# Reading a Helical Interface on a DnaB-like N-terminal Domain, One Side Chain at a Time

This site sets a mixed chemical problem. The target, a DnaB-like N-terminal domain-containing protein from an unclassified Acidobacteriota, offers a greasy surface built from Val43, Ile44, Leu47, Phe76 and Pro77. Around it lie charged and polar groups: Arg4, Gln41, Asp42, Asp50, Arg73, Lys74 and Glu109. Some of these residues sit on helices, others on loops with exposed backbone. A binder must cover the grease without leaving the polar groups unsatisfied.

The template is a 69-residue minibinder that meets the target with two helices. On helix 1, Gln3, Gln7 and Gln10 face the target's 39–43 stretch, while Leu14, Phe18 and Phe21 continue toward Ile44 and the 75–77 loop. On helix 2, Tyr50, Phe54, Phe57, Thr61 and Arg64 cover the rest. Structures and binding effects alike are computed, and however plausible they look, nobody has measured them.

Target sequence: MPTREEILATEAKVLQAMCAGTPEGTVWDQGMLLLGAYPFQDVIHQLIFDTLQEINTDLPAVIRQQLAARLTRKGFPAVDTEKFLAASVLAGEEAVALMKKLREWSRGEVRPDATVR

Starting binder sequence: SEQFRAQLAQVAELYRQFAAFIEEQKAEFRRAQEQSGALARQVAEDIEEYKRGFSDFIGKTLRRMAANQ

The predicted pose of the binder on its target:
Amino acid sequence: MPTREEILATEAKVLQAMCAGTPEGTVWDQGMLLLGAYPFQDVIHQLIFDTLQEINTDLPAVIRQQLAARLTRKGFPAVDTEKFLAASVLAGEEAVALMKKLREWSRGEVRPDATVR
Amino acid sequence: SEQFRAQLAQVAELYRQFAAFIEEQKAEFRRAQEQSGALARQVAEDIEEYKRGFSDFIGKTLRRMAANQ
């Protein structure tokens, strides 16, 4: 079972990877696919993800240009965007694996018990 | 639950920040009225846009939190 701290750190890493874009070119698409219904535990992480969906591009220069301005327009001018725009150290495959872990962790925490054994 | 309490604290802080931001925008509205009606209309439109965006996200967040208990 992951700790809350592990979950939050993993959420930040996948958001950083989506903002950074990788040479493999698929992290954004996989993030939108795998995390679209994922219930972020950190409210700011959810806000960042929702805003990335609105920007709707995988181009890091455009994300860096628009993220803070769009957050301000949504009523959140004090959100610190630089920690999500920092360079990601994850390979694209590592980022996708973390996205899948987040989904698995969220399902395991809310999943009812298996049938009687 | 620790998650629910942490999320409530985040929502409460976001409300405090939003209230302060709106008060700043109202002050800008008053300054704009002294300079130009067009500037004042733009600031008033911005305030309404901020309110819609904040309310929409917070509403979604509270519904997600209620669903997770």
């Amino acid at each position: 079972m992951p700790t809350r701290e592990e979950i939050l750190a993993t959420e930040a890493k996948v958001l950083q990877a989506m903002c950074a874009g990788t040479p493999e070119g698929t992290v954004w698409d996989q993030g939108m696919l795998l995390l679209g219904a994922y219930p972020f535990q950190d409210v700011i992480h959810q806000l960042i993800f929702d805003t990335l969906q609105e920007i709707n591009t995988d181009l890091p220069a455009v994300i860096r240009q628009q993220l803070a301005a769009r957050l301000t327009r949504k009523g959140f001018p004090a959100v610190d965007t630089e920690k999500f725009l920092a360079a990601s150290v994850l390979a694209g495959e590592e980022a996708v694996a973390l996205m899948k872990k987040l989904r698995e962790w969220s399902r395991g925490e809310v999943r009812p018990d298996a049938t009687v054994r | 639950s620790e998650q629910f309490r942490a999320q409530l604290a985040q929502v409460a802080e976001l409300y405090r920040q939003f209230a302060a931001f709106i008060e700043e925008q109202k002050a800008e509205f008053r300054r704009a009225q002294e300079q130009s009606g067009a500037l004042a209309r733009q600031v008033a439109e911005d305030i309404e846009e901020y309110k819609r965006g904040f309310s929409d996200f917070i509403g979604k967040t509270l519904r997600r939190m209620a669903a997770n208990q």

## Trial 1: Gln10→Trp

Q: Binder Gln10, on helix 1, hydrogen-bonds to target Asp42 and to the backbone of Val43, and also touches Val43's side chain. What happens with a large aromatic here?

A: The replacement is computed to be strongly unfavorable, so the template keeps Gln10. The model no longer settles on a reliable placement for the binder, so no new contacts can be read. A likely reason is size: indole is much bulkier than the amide it replaces.

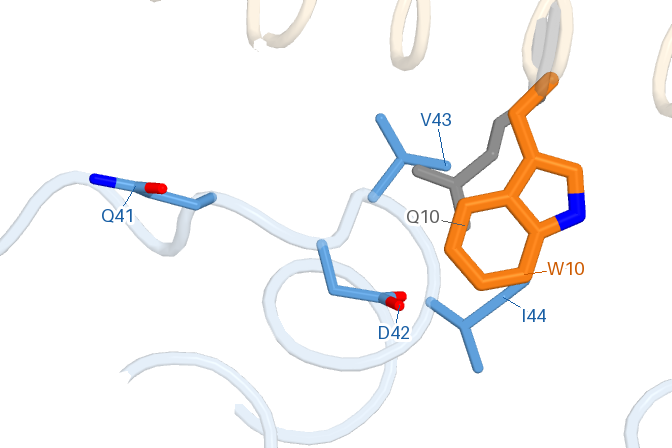
Gln10→Trp, with the old side chain in gray, the new one in orange, and target residues Gln41, Asp42, Val43 and Ile44 in blue. Each close-up shows one of several predicted models, with close polar atoms joined by dashes; the text follows the consensus of the predictions, so the two can differ.

## Trial 2: Arg64→Lys

Q: Binder Arg64, on helix 2, lies against target Gln46 and forms a salt bridge with Asp50. Does lysine serve as well?

A: By the score the two are about equal, and the template stays unchanged. Lys64 gives up the modelled salt bridge but hydrogen-bonds to Gln46. Both side chains are long and positively charged, which may be why the exchange costs so little. Small new contacts also appear elsewhere, from binder Gln17, Phe54 and Ile58.

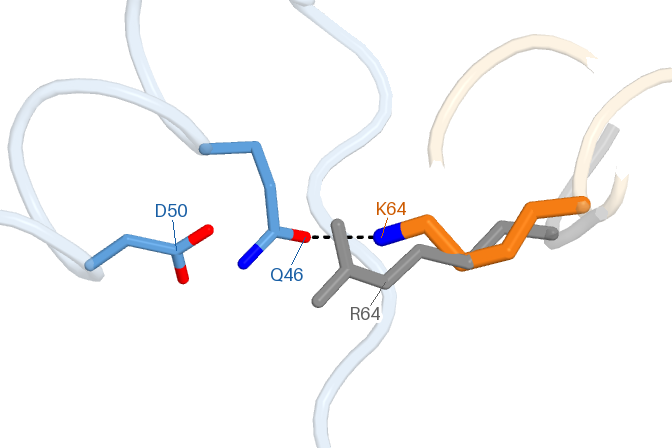
Arg64→Lys beside target residues Gln46 and Asp50.

## Trial 3: Phe54→Thr

Q: Binder Phe54, on helix 2, rests on target Phe76, while its backbone hydrogen-bonds with the backbone of Lys74. Can a small, partly polar side chain take over?

A: This replacement is predicted to destabilize the complex severely, and Phe54 stays. No dependable pose remains. Threonine has no aromatic ring and much less greasy surface to offer Phe76, which probably accounts for much of the loss.

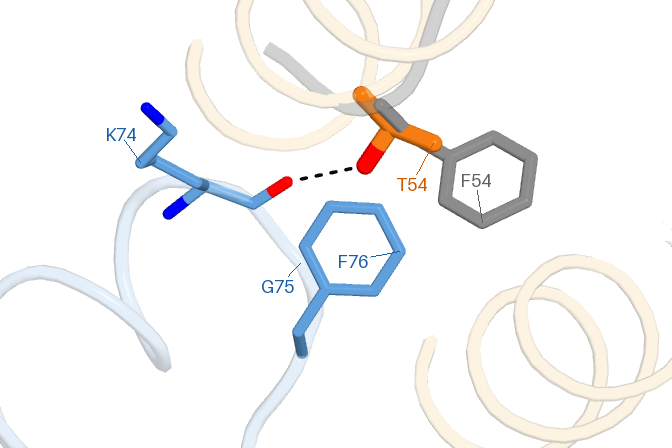
Phe54→Thr near target residues Lys74, Gly75 and Phe76.

## Trial 4: Gln10→Tyr

Q: Back at binder Gln10, beside target Asp42 and Val43, how does an aromatic with a hydroxyl group fare?

A: Tyrosine is far inferior by the score, and the template again keeps Gln10. As with tryptophan, the predicted placement becomes unreliable. Tyrosine can hydrogen-bond, so polarity alone does not seem to be enough here. Bulk is the simplest explanation that fits both aromatics.

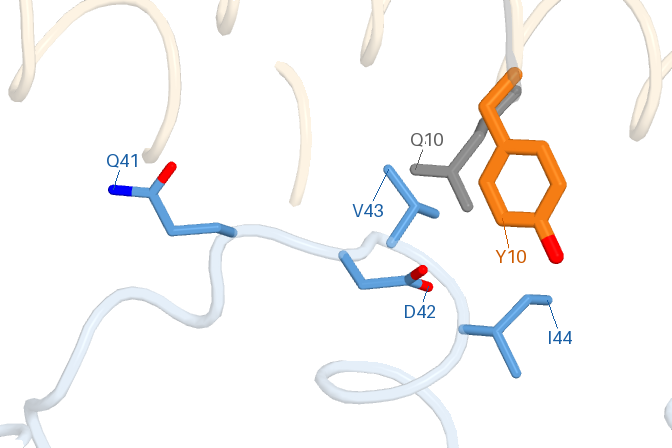
Gln10→Tyr near target residues Gln41, Asp42, Val43 and Ile44.

## Trial 5: Tyr15→Gln

Q: Binder Tyr15, on helix 1, makes no lasting contact with the target. Does it matter if a polar amide replaces the ring?

A: Hardly at all: the replacement is computed to be neutral, and the template retains Tyr15. Gln15 makes no steady target contact either. The result fits a position that takes no direct part in the interface.

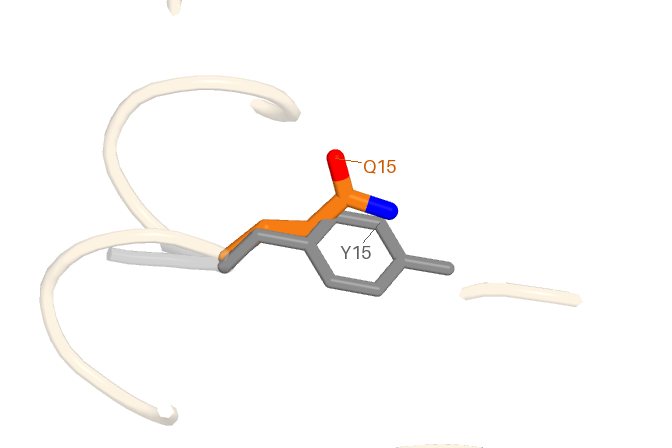
Tyr15→Gln, at a position with no target residue close enough to draw.

## Trial 6: Gln3→Arg

Q: Binder Gln3, near the start of helix 1, touches target Gln41 and hydrogen-bonds to it. What does a longer, positively charged side chain do?

A: Arginine is superior by the score, a plain gain, and the template now carries Arg3. The new side chain still lies against Gln41, but its hydrogen bond now goes to the backbone of target Pro39. Arginine's greater length and several hydrogen-bonding groups plausibly help it use this exposed loop.

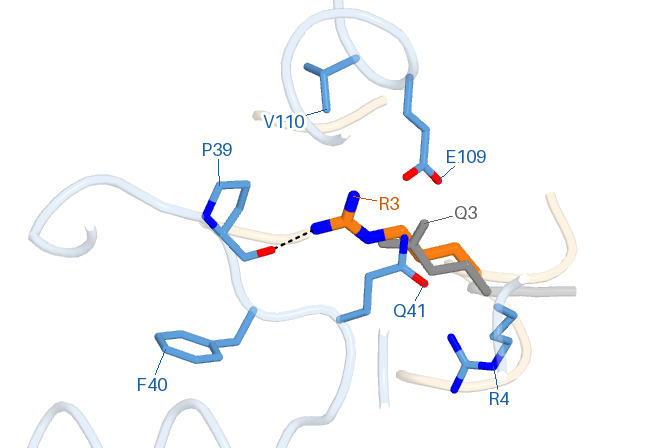
Gln3→Arg near target residues Arg4, Pro39, Phe40, Gln41, Glu109 and Val110.

## Trial 7: Phe21→Ala

Q: Binder Phe21, on helix 1, covers target Pro77. How much depends on its ring?

A: A great deal, it seems: alanine is predicted to destabilize the complex strongly, so Phe21 remains. The pose can no longer be trusted, and no replacement contact can be named. Alanine's single methyl group leaves far less nonpolar surface for Pro77, a likely source of the loss.

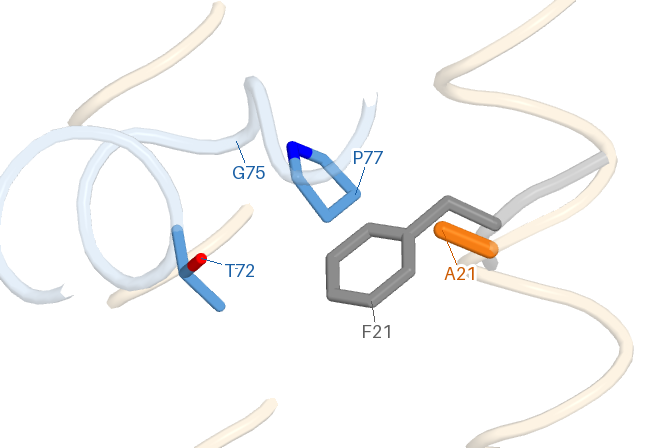
Phe21→Ala near target residues Thr72, Gly75 and Pro77.

## Trial 8: Phe57→Val

Q: Binder Phe57, on helix 2, sits among target Val43, Gln46, Leu47 and Phe76. Can a smaller greasy side chain fill the role?

A: Valine is computed to be unfavorable, and the template keeps Phe57. Here the pose holds, so the change can be followed: Val57 still meets Leu47 and Phe76 and gains Lys74, but loses Val43 and Gln46. Being nonpolar is apparently not sufficient; valine is probably too small to cover the same area.

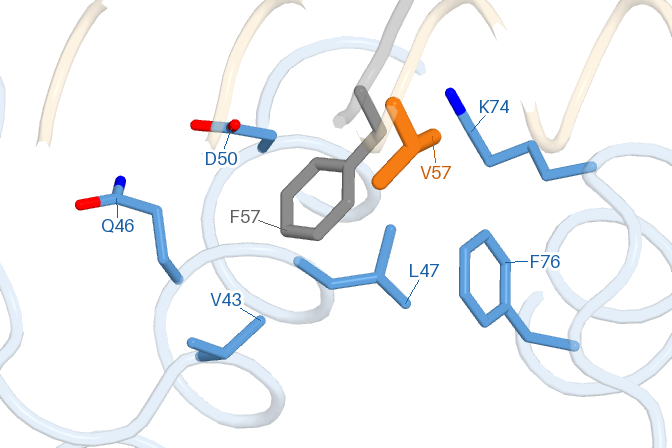
Phe57→Val among target residues Val43, Gln46, Leu47, Asp50, Lys74 and Phe76.

## Trial 9: Gln7→Leu

Q: Binder Gln7, on helix 1, touches target Val43, and its side chain hydrogen-bonds to the backbone of Phe40 and Gln41. Would a purely greasy side chain of similar size do?

A: Leucine is far inferior by the score, and Gln7 stays in the template. The model finds no trustworthy arrangement. Leucine cannot hydrogen-bond through its side chain, so it would leave the exposed loop backbone without that polar partner, a plausible cause of the drop.

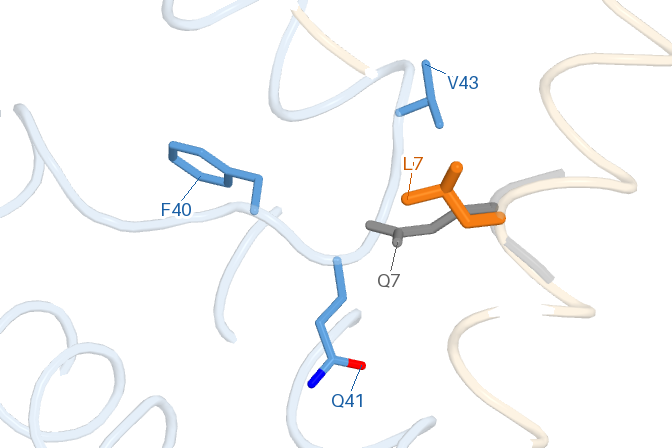
Gln7→Leu near target residues Phe40, Gln41 and Val43.

## Trial 10: Phe18→His

Q: Binder Phe18, on helix 1, lies against target Gly75. Does a smaller, more polar ring work there?

A: Histidine is predicted to destabilize the complex, though less drastically than the alanine at position 21. The template keeps Phe18. No contact for His18 can be read with confidence. The added polarity probably suits this contact less well than phenylalanine's plain hydrocarbon ring.

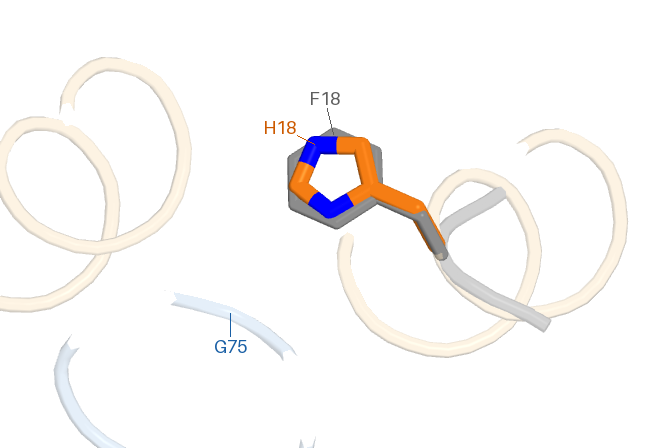
Phe18→His beside target residue Gly75.

## Trial 11: Phe57→Met

Q: Binder Phe57 again touches target Val43, Gln46, Leu47 and Phe76. What does a long, flexible, unbranched side chain do in its place?

A: Methionine is computed to be very unfavorable, worse than valine's result, and Phe57 remains. The predicted pose is lost. Methionine is greasy and fairly large but has no ring, which suggests that aromatic character counts here as well as bulk.

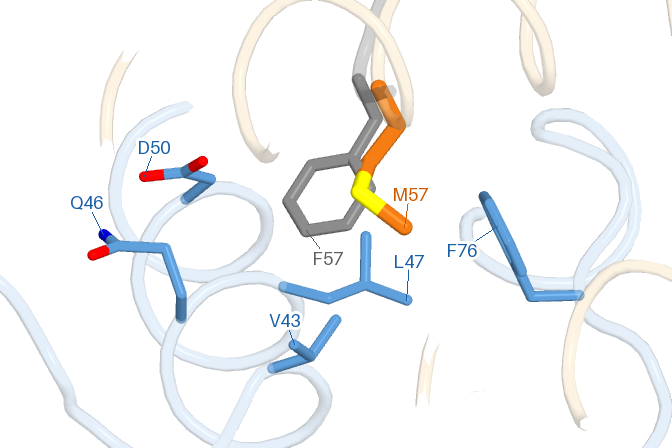
Phe57→Met near target residues Val43, Gln46, Leu47, Asp50 and Phe76.

## Trial 12: Gln7→Asn

Q: At binder Gln7, with its hydrogen bonds to the backbone of target Phe40 and Gln41, what if the amide is kept on a shorter side chain?

A: The outcome is essentially level, and the template keeps Gln7. Asn7 still touches Val43, but the modelled backbone hydrogen bonds disappear. Those bonds therefore do not look indispensable on their own. What asparagine shares with glutamine, and leucine lacks, is a polar amide. Binder Arg3 also comes near target Arg4, a like-charge pairing that brings no clear penalty.

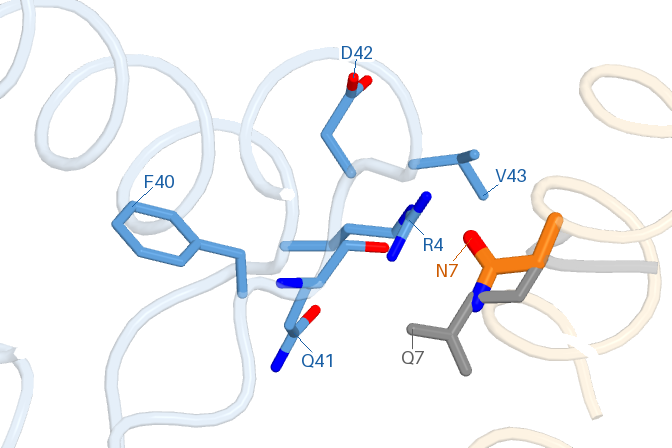
Gln7→Asn near target residues Arg4, Phe40, Gln41, Asp42 and Val43.

## Trial 13: Arg64→His

Q: Binder Arg64 contacts target Gln46 and pairs with Asp50. Does a shorter ring with a weaker tendency to carry charge suffice?

A: Histidine is inferior by the score, so Arg64 stays. His64 keeps no steady contact with the target. The same small contacts from Gln17, Phe54 and Ile58 seen with lysine reappear, yet they do not rescue it. Reduced reach and less dependable positive charge are the likely difference.

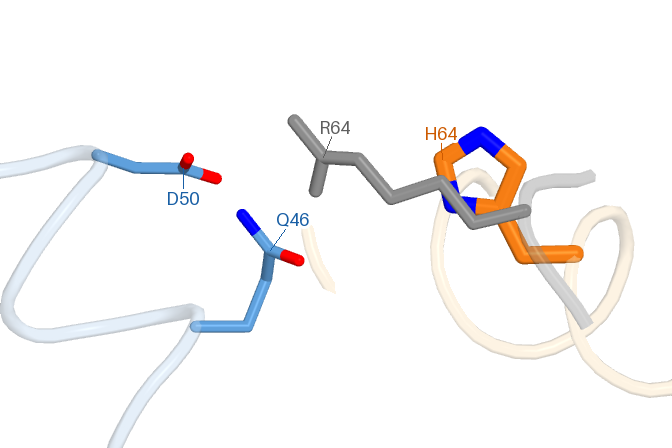
Arg64→His near target residues Gln46 and Asp50.

## Trial 14: Phe57→Tyr

Q: What if binder Phe57 keeps its ring but gains a hydroxyl group, with target Asp50 nearby?

A: Tyrosine is computed to be unfavorable, and the template keeps Phe57. The side chain gains hydrogen bonds to Asp50 and to the backbone of Gln46 and Leu47, but loses contact with Val43. Binder Glu49 also loses its contact with target Arg73. Placing a polar hydroxyl in a largely greasy setting may cost more than the new bonds return.

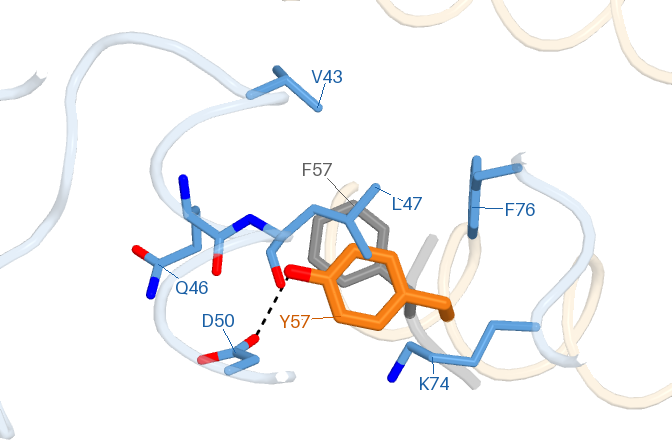
Phe57→Tyr among target residues Val43, Gln46, Leu47, Asp50, Lys74 and Phe76.

## Trial 15: Ala27→Glu

Q: Binder Ala27, on helix 1, has no steady contact with the target. What does a negative charge do there?

A: Glutamate is predicted to stabilize the complex, by a large margin, and the template now carries Glu27 alongside Arg3. Yet Glu27 touches the target no more than Ala27 did. The contacts do not explain the gain.

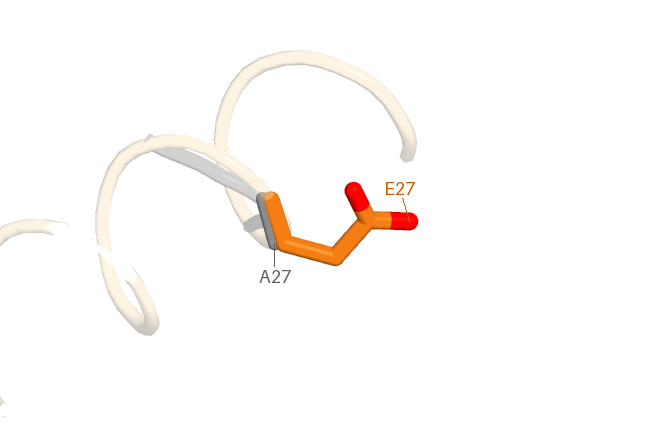
Ala27→Glu, at a position with no target residue close enough to draw.

## Trial 16: Lys26→Tyr

Q: Next door, binder Lys26 also makes no steady target contact. What follows when an aromatic replaces its positive charge?

A: Tyrosine is far superior by the score, and Tyr26 joins the template. It does not contact the target itself. Elsewhere, binder Arg3 gains a salt bridge with target Glu109, which may contribute, but nothing in the contacts shows how position 26 would bring that about.

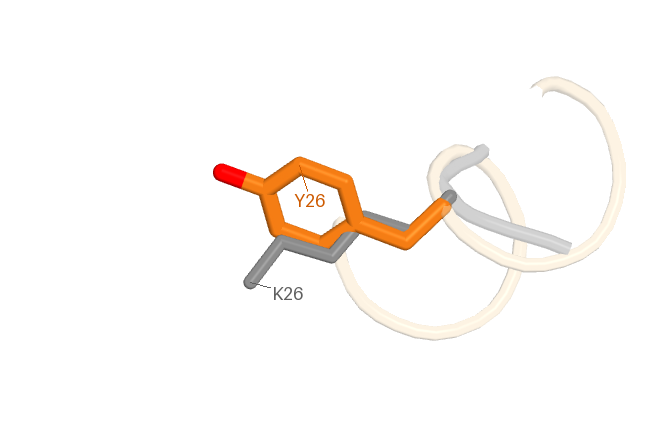
Lys26→Tyr, at a position with no target residue close enough to draw.

## The final design

The overall best is the last template, carrying Gln3→Arg, Ala27→Glu and Lys26→Tyr. It is computed to be far more favorable than the starting binder.

Final binder sequence: SERFRAQLAQVAELYRQFAAFIEEQYEEFRRAQEQSGALARQVAEDIEEYKRGFSDFIGKTLRRMAANQ

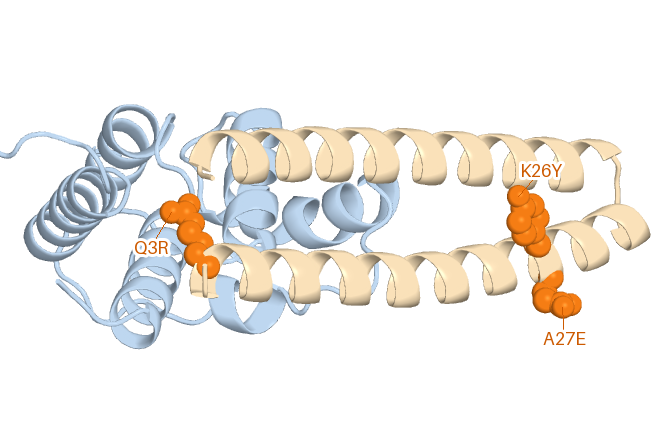
The whole final complex, with the target in pale blue, the binder in pale orange, and the side chains that differ from the start as orange spheres.

## What this target wants from a binder

The predictions favor a greasy aromatic core with polar edges. Phe57 is the best-tested position: valine, methionine and tyrosine all fall short, so it appears to need a large ring without a hydroxyl. Phe54, Phe18 and Phe21 also favor phenylalanine, though each was tested with only one alternative.

Along the target's 39–43 stretch, the binder does better with polar side chains. Position 7 accepts either amide but not leucine. Position 10 favors glutamine over bulky aromatics, even one that can hydrogen-bond. Position 3 favors arginine, which reaches the backbone of Pro39 and, in the final model, Glu109. Position 64 calls for a long, positively charged side chain; lysine matches arginine, while histidine does not.

What to avoid, then, is trimming or polarizing the phenylalanines, crowding position 10, or making position 7 purely greasy. Positions away from the interface deserve testing too: Tyr15 tolerates change, while 26 and 27 yield large predicted gains that the contacts leave unexplained. Those two gains were found in sequence, on a binder already carrying Arg3, so they may not transfer to another background.